The target was an arthropod sorbitol dehydrogenase, or possibly one domain of it: MAEDNITAVLYKAQDMRLEQRPIPSPGTGEVLIRIRSVGICGSDVHYWWKGRTGRFVVEAPIVLGHESSGEIVQCGPGVKHLKPGDRVAIEPGVPCRTCEHCKIGRYNICTDVQFCATPPVDGTLTRYYIHPADFCFK

The starting design was a 70-residue minibinder: QFDVDFSSDEKTLYIDFFDPKTGKLVMRMAQDKETGVLVMVPANENPEDEIKKLPKGQVLFNEDVKPYFQ

The predicted pose of the binder on its target:
């Protein structure tokens, strides 16, 4: 695969680099999104300058950016409600689907949520981004 | 929030940030592939000019872009 996935990676406080990464392939239930807009907020700036926000510390390279949207490029197996060409907003918090809250459908208060751009979870300041299809909204 | 575009040429990687209301370029993040110098400059400045002023591996955010990051 061509390395055509320009990505902004923060290695440590103030150590921002742009890298060409391979374009990833979406797995089951995932979609590949070409990023079209990105939100940069106070927490992203704190990670950038200070290497942390509150209790979350940058201990390994991380991609910033989390309030984002883009266009579906490719759907992984099992994706039925989205198709290439769809424009989507990306929900940055992905619930675990296995805690007591998730089991009864209360994903919004999941205790084990994964958030974009919160260590160790990569954010969206990248040309191509993989996300669960269920958390992308037309 | 910014509209973004990712591009490159033989020397440089770019991320361009646009005002979604006006469609106008606001700032550029650019990294020279050979030297590793990364700059972030407002739309009215040439990132190549800033890159060549800096030692290898240096990161510079131009003063005029800092208000966008608060």

The site on the target took in two stretches of strand, around L18 and R36 to V38, a helix bearing V45, W48 and W49, and a loop from L125 to R127. All structures and outcomes here are a structural model's predictions, unverified by measurement. Each candidate carried mutations in the binder and was compared with the parent sequence, meaning the best design up to that point.

The first candidate combined D5K and I15Q. Binder D5 had only grazed target R34, while I15 rested against target L18 and L125. The predicted interaction suffered. K5 found no steady partner, and Q15 made only faint contact. A polar amide may be a poor neighbor for two leucines, but the mutations were not separated.

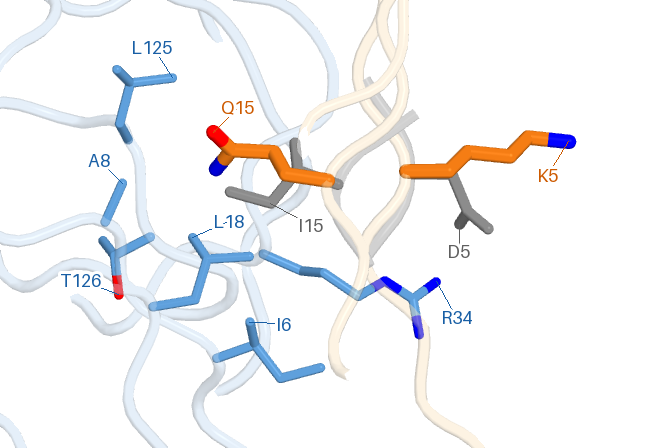
I15Q and D5K near target L18, L125 and R34, with old side chains gray, new ones orange and target residues blue. Throughout, dashed lines are the polar contacts of just the one model drawn; the text counts only contacts that most of the models share.

Next came V4W with F61I. Binder V4 lay along target R36 to V38, sharing a backbone hydrogen bond with R36, and F61 leaned on target W48 and W49. The pair was predicted to reduce affinity sharply. The binder could no longer be placed with confidence. Tryptophan may have been too bulky for the strand pairing, though F61I could have contributed.

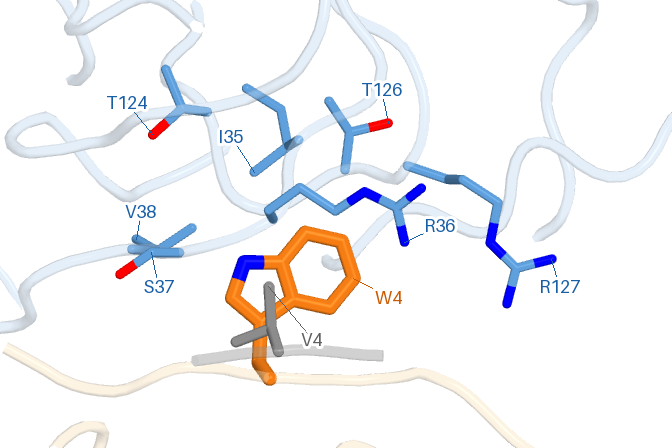
V4W beside target I35, R36, S37 and V38.

F6M replaced a ring that sat among target I6, I35 and L125 to R127. It likely left complex formation unaffected. Methionine lost I35 but kept the other neighbors and the backbone hydrogen bond to R127, suggesting that a flexible hydrophobic chain could stand in for the ring.

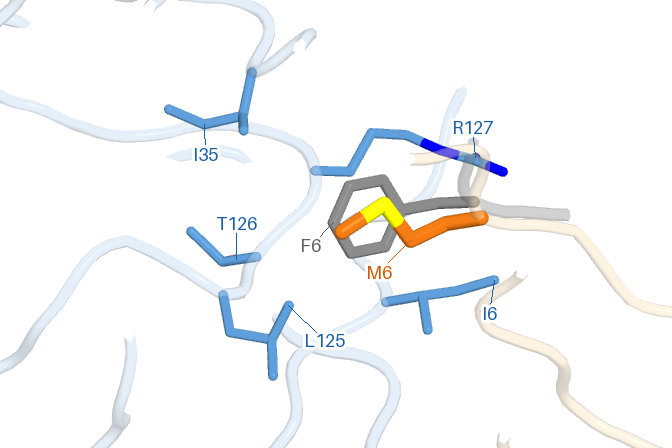
F6M among target I6, I35, L125, T126 and R127.

I15A shortened the side chain touching target L18 and L125. In a word, the prediction was neutral. Alanine only brushed L18, so the isoleucine's bulk apparently mattered little. The first candidate's setback therefore probably came from glutamine's polarity or from D5K.

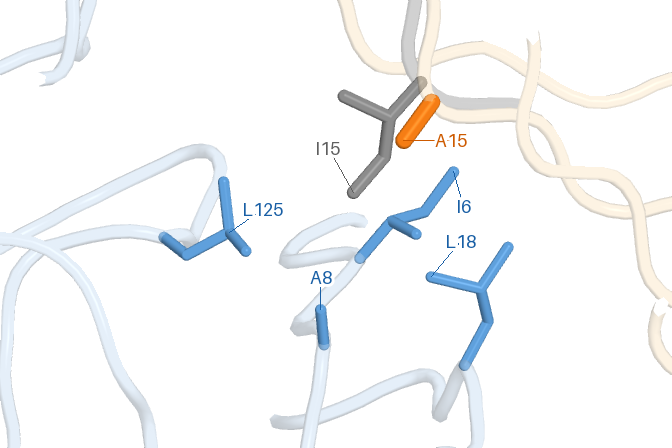
I15A near target L18 and L125.

M29L altered a residue that reached target M16, L18 and W48. Basically, it pushed predicted binding nowhere. Leucine kept only L18, which suggested that the other two contacts were dispensable.

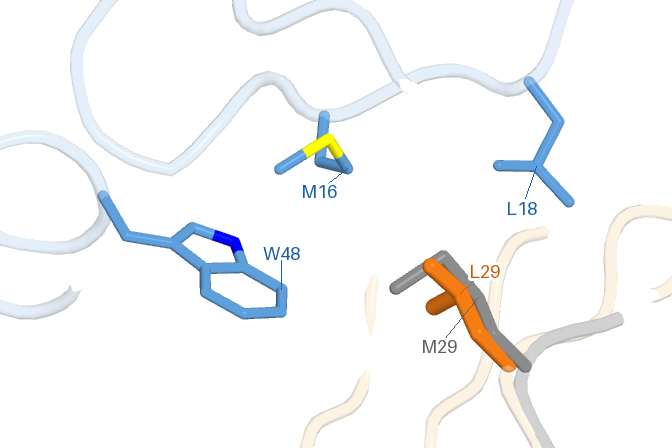
M29L with target M16, L18 and W48.

Q31K changed a glutamine that touched target L18 and hydrogen-bonded to its backbone. The modelled interaction suffered. Lysine preserved both contacts, so they offered no explanation for the decline.

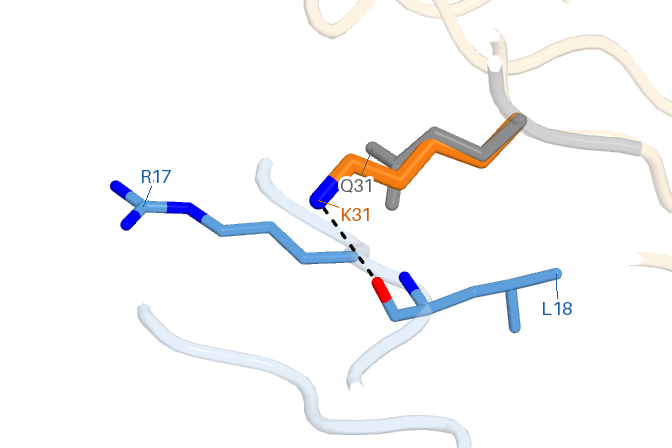
Q31K beside target R17 and L18.

F2L was then paired with L13W. Binder F2 shared a backbone hydrogen bond with target V38, and L13 met target I6, L18, E19 and Q20. The combination was computed to lower affinity. L2 kept the backbone bond, while W13 lost E19, and a few contacts appeared elsewhere. The large indole may have fitted awkwardly, but it was not tested alone.

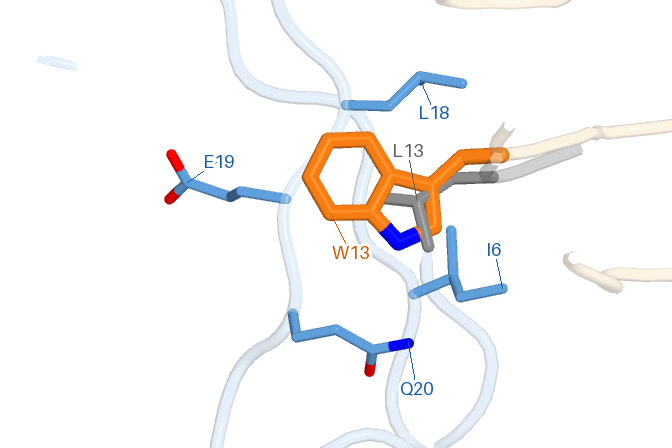
L13W with target I6, L18, E19 and Q20.

Another candidate joined L13M, at that same position, to F69M, where the binder's ring lay against target I40 and V45. Together they likely favored complex formation, and this candidate became the parent sequence. M13 retained L18 and Q20, M69 retained V45, and binder V59 now reached target W48. With fewer contacts at both mutated positions, the gain had no obvious source and could not be assigned to either methionine.

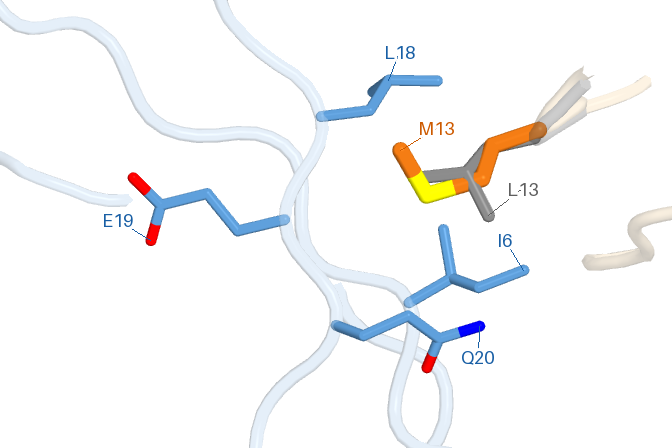
L13M with target I6, L18, E19 and Q20.

V59N changed a valine whose only partner was target W48. Summed up in a word, the prediction was better, and the mutation was carried forward. Asparagine touched target Q14, D15, M16, W48 and W49, forming hydrogen bonds with W48 and the M16 backbone. Binder M29, L38 and M40 also gained contact with W48. A short amide can both donate and accept hydrogen bonds, which probably let it use polar groups that valine could not.

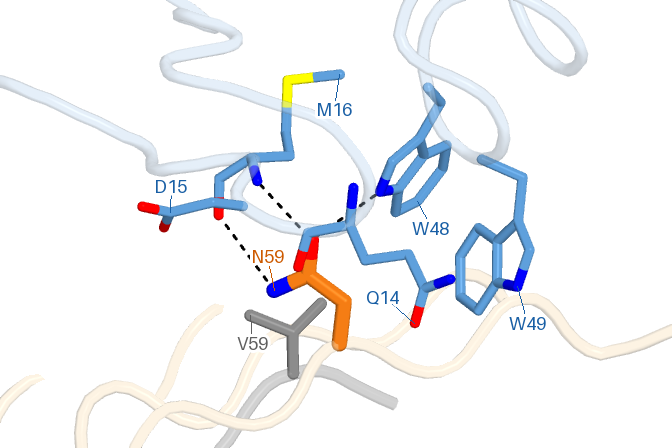
V59N among target Q14, D15, M16, W48 and W49.

Q31R arrived with F61M. Binder Q31 by now touched target R17 as well as L18, and F61 covered target V45, W48 and W49. Basically, the pair pushed predicted binding upward, and both mutations entered the parent sequence. Each new residue kept its predecessor's partners, and R31 held the hydrogen bond to the L18 backbone despite bringing a positive charge close to R17. Methionine may have settled more easily against the tryptophans, but the contacts did not show which mutation helped.

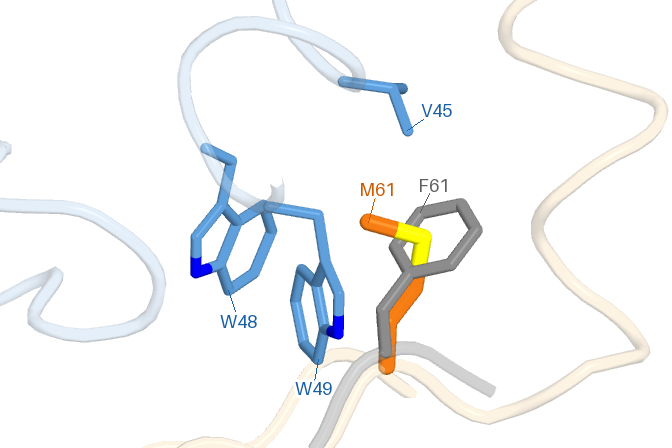
F61M against target V45, W48 and W49.

N59M was combined with Y68L. Binder N59 hydrogen-bonded to target W48 and the backbones of D15 and M16, whereas Y68 merely skimmed target I40. The predicted interaction suffered. M59 still touched Q14, M16 and W48 but made none of those hydrogen bonds, and L68 had no lasting contact. This fitted a need for polar bonding at position 59, although Y68L may have played a part.

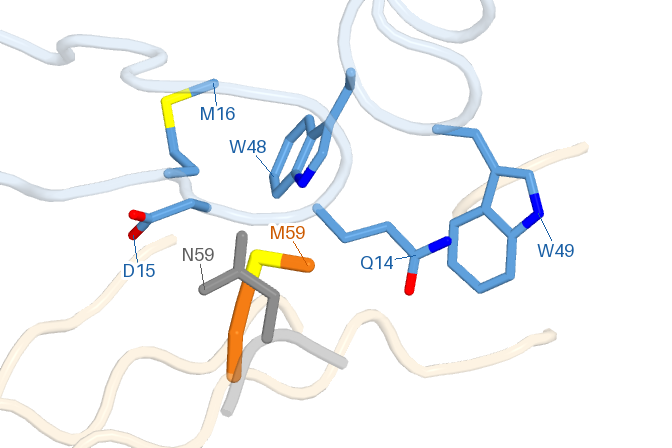
N59M among target Q14, D15, M16, W48 and W49.

F2L and I15A were then tried together, altering the backbone partner of target V38 and the neighbor of target L18 and L125. The change was affinity-neutral in the model. L2 kept its backbone bond, A15 hardly reached L18, and binder D5 gained a salt bridge to target R34. Tolerance of F2L here pointed to L13W as the earlier liability, although the parent sequence had since changed.

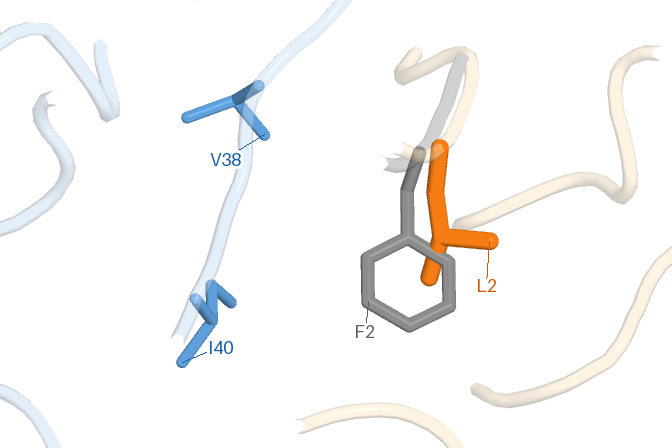
F2L near target V38 and I40.

Q1N came with M40F. Binder Q1 touched target S37 and hydrogen-bonded to the backbone of target E67, while M40 lay against target W48. The pair likely disfavored complex formation, and strongly. N1 shifted to V38 but kept its hydrogen bond, and F40 still met W48. Such modest differences did not account for so large a drop.

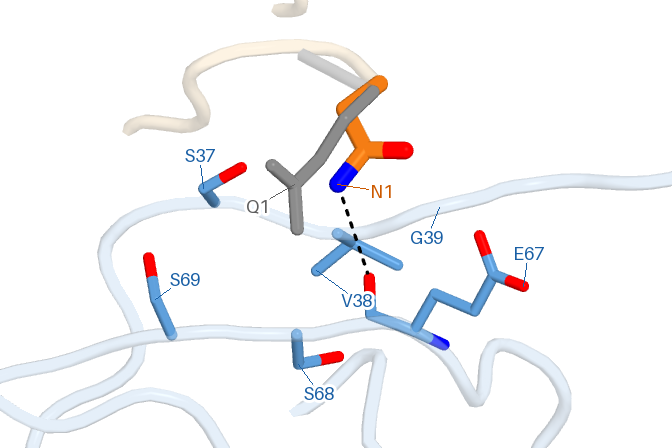
Q1N near target S37, V38 and E67.

F6D replaced the ring lying among target I6 and L125 to R127. In a word, the prediction was worse, and by a wide margin. No reliable binding arrangement emerged. Since methionine had been tolerated here, the likely problem was the loss of hydrophobic surface and the cost of burying a carboxylate, even with R127 nearby.

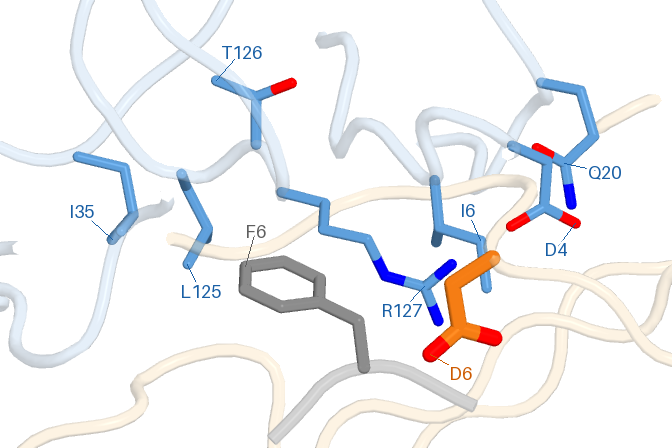
F6D, overlaid on the parent sequence's pose, near target I6, L125, T126 and R127.

V4Y changed only the valine that nestled against target I35, R36 and V38 and paired with the R36 backbone. Basically, it pushed predicted binding steeply downward. As with the candidate containing V4W, the binder's placement became uncertain. Valine is compact and favors strands, and a large ring probably left too little room for the backbones to meet.

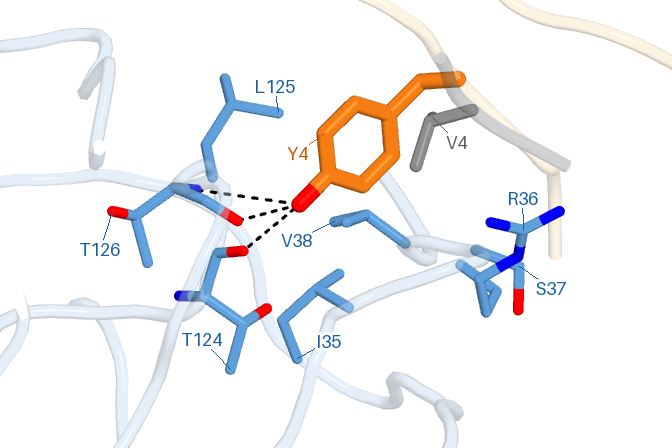
V4Y beside target I35, R36, S37 and V38.

L38Q altered a leucine in contact with target M16, R17, L18 and W48. The modelled interaction suffered badly. Glutamine hydrogen-bonded to the backbones of M16 and L18, but of the leucine's close packing only R17 remained, and binder R31 lost its bond to L18. New hydrogen bonds apparently could not repay the loss of hydrophobic contact.

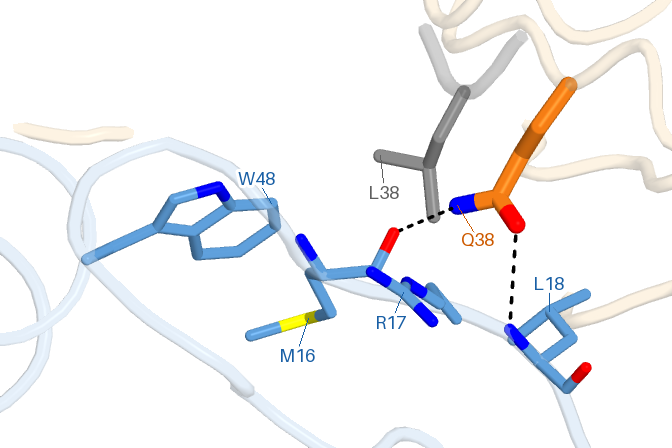
L38Q with target M16, R17, L18 and W48.

I15L moved the branch point of the side chain facing target L18 and L125. It was predicted to be affinity-neutral. Leucine kept L18 and gave up L125, again suggesting that the exact nonpolar shape at position 15 mattered little.

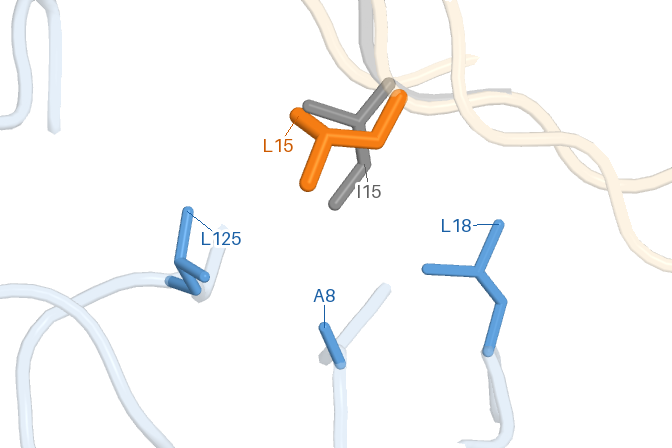
I15L near target L18 and L125.

Q1A was paired with F2L, changing the binder residues that hydrogen-bonded to the backbones of target E67 and V38. The pair likely left complex formation unaffected. A1 lost its bond and made only glancing contacts, while L2 kept its own, presumably because a backbone bond needs no particular side chain. With Q1 seemingly expendable, M40F became the stronger suspect in the Q1N and M40F result, though neither was isolated.

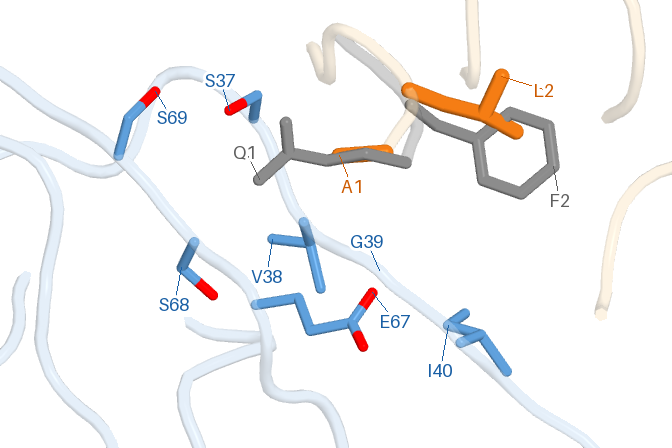
Q1A and F2L near target S37, V38 and E67.

I15V was combined with R31W. Binder I15 touched target L18 and L125, and R31 lay against target R17 and L18, bonded to the latter's backbone. The one-word prediction was neutral. V15 kept L18, while W31 kept both neighbors but lost the hydrogen bond along with the charge repulsion. Those two losses may have offset each other.

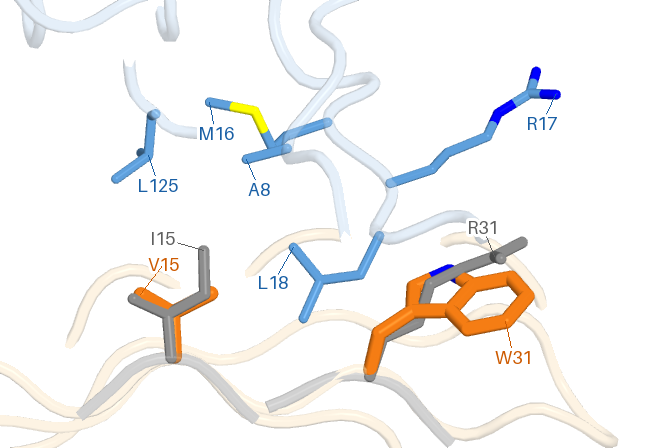
R31W and I15V near target R17, L18 and L125.

The best design overall carried L13M, Q31R, V59N, F61M and F69M. It was predicted to bind far better than the starting design, with a confidently modelled interface.

Its sequence was: QFDVDFSSDEKTMYIDFFDPKTGKLVMRMARDKETGVLVMVPANENPEDEIKKLPKGQNLMNEDVKPYMQ

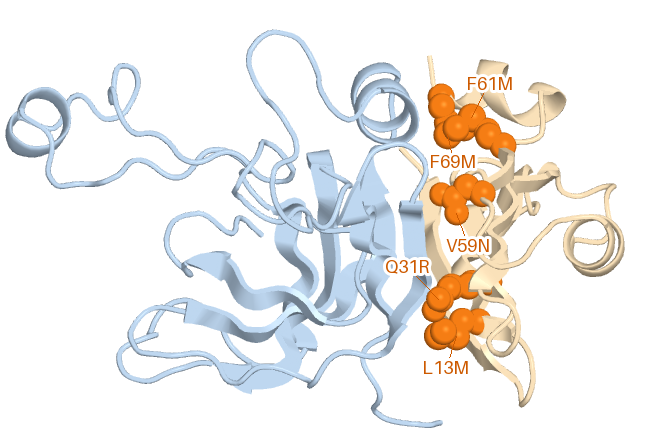
The final complex, with the target pale blue, the binder pale orange and side chains that differ from the start as orange spheres.

The predictions favored a binder whose first strand paired with target R36 and V38 through backbone bonds from positions 4 and 2. They favored compact valine at position 4 and a hydrophobic residue, phenylalanine or methionine, at position 6 against target I6 and L125. Around target M16 and W48, they favored nonpolar leucine at position 38 beside a hydrogen-bonding asparagine at position 59. Methionines at 13, 61 and 69 and arginine at 31 belonged to favorable pairs, without individual proof of benefit. Positions 2, 15 and 29 accepted other nonpolar residues, and position 1 accepted alanine.

The clearest things to avoid, according to the model, were a large aromatic ring at position 4, aspartate at 6 and glutamine at 38, followed by lysine at 31. Glutamine at 15, tryptophan at 13, phenylalanine at 40 and methionine at 59 also deserved caution, although each appeared only alongside another mutation.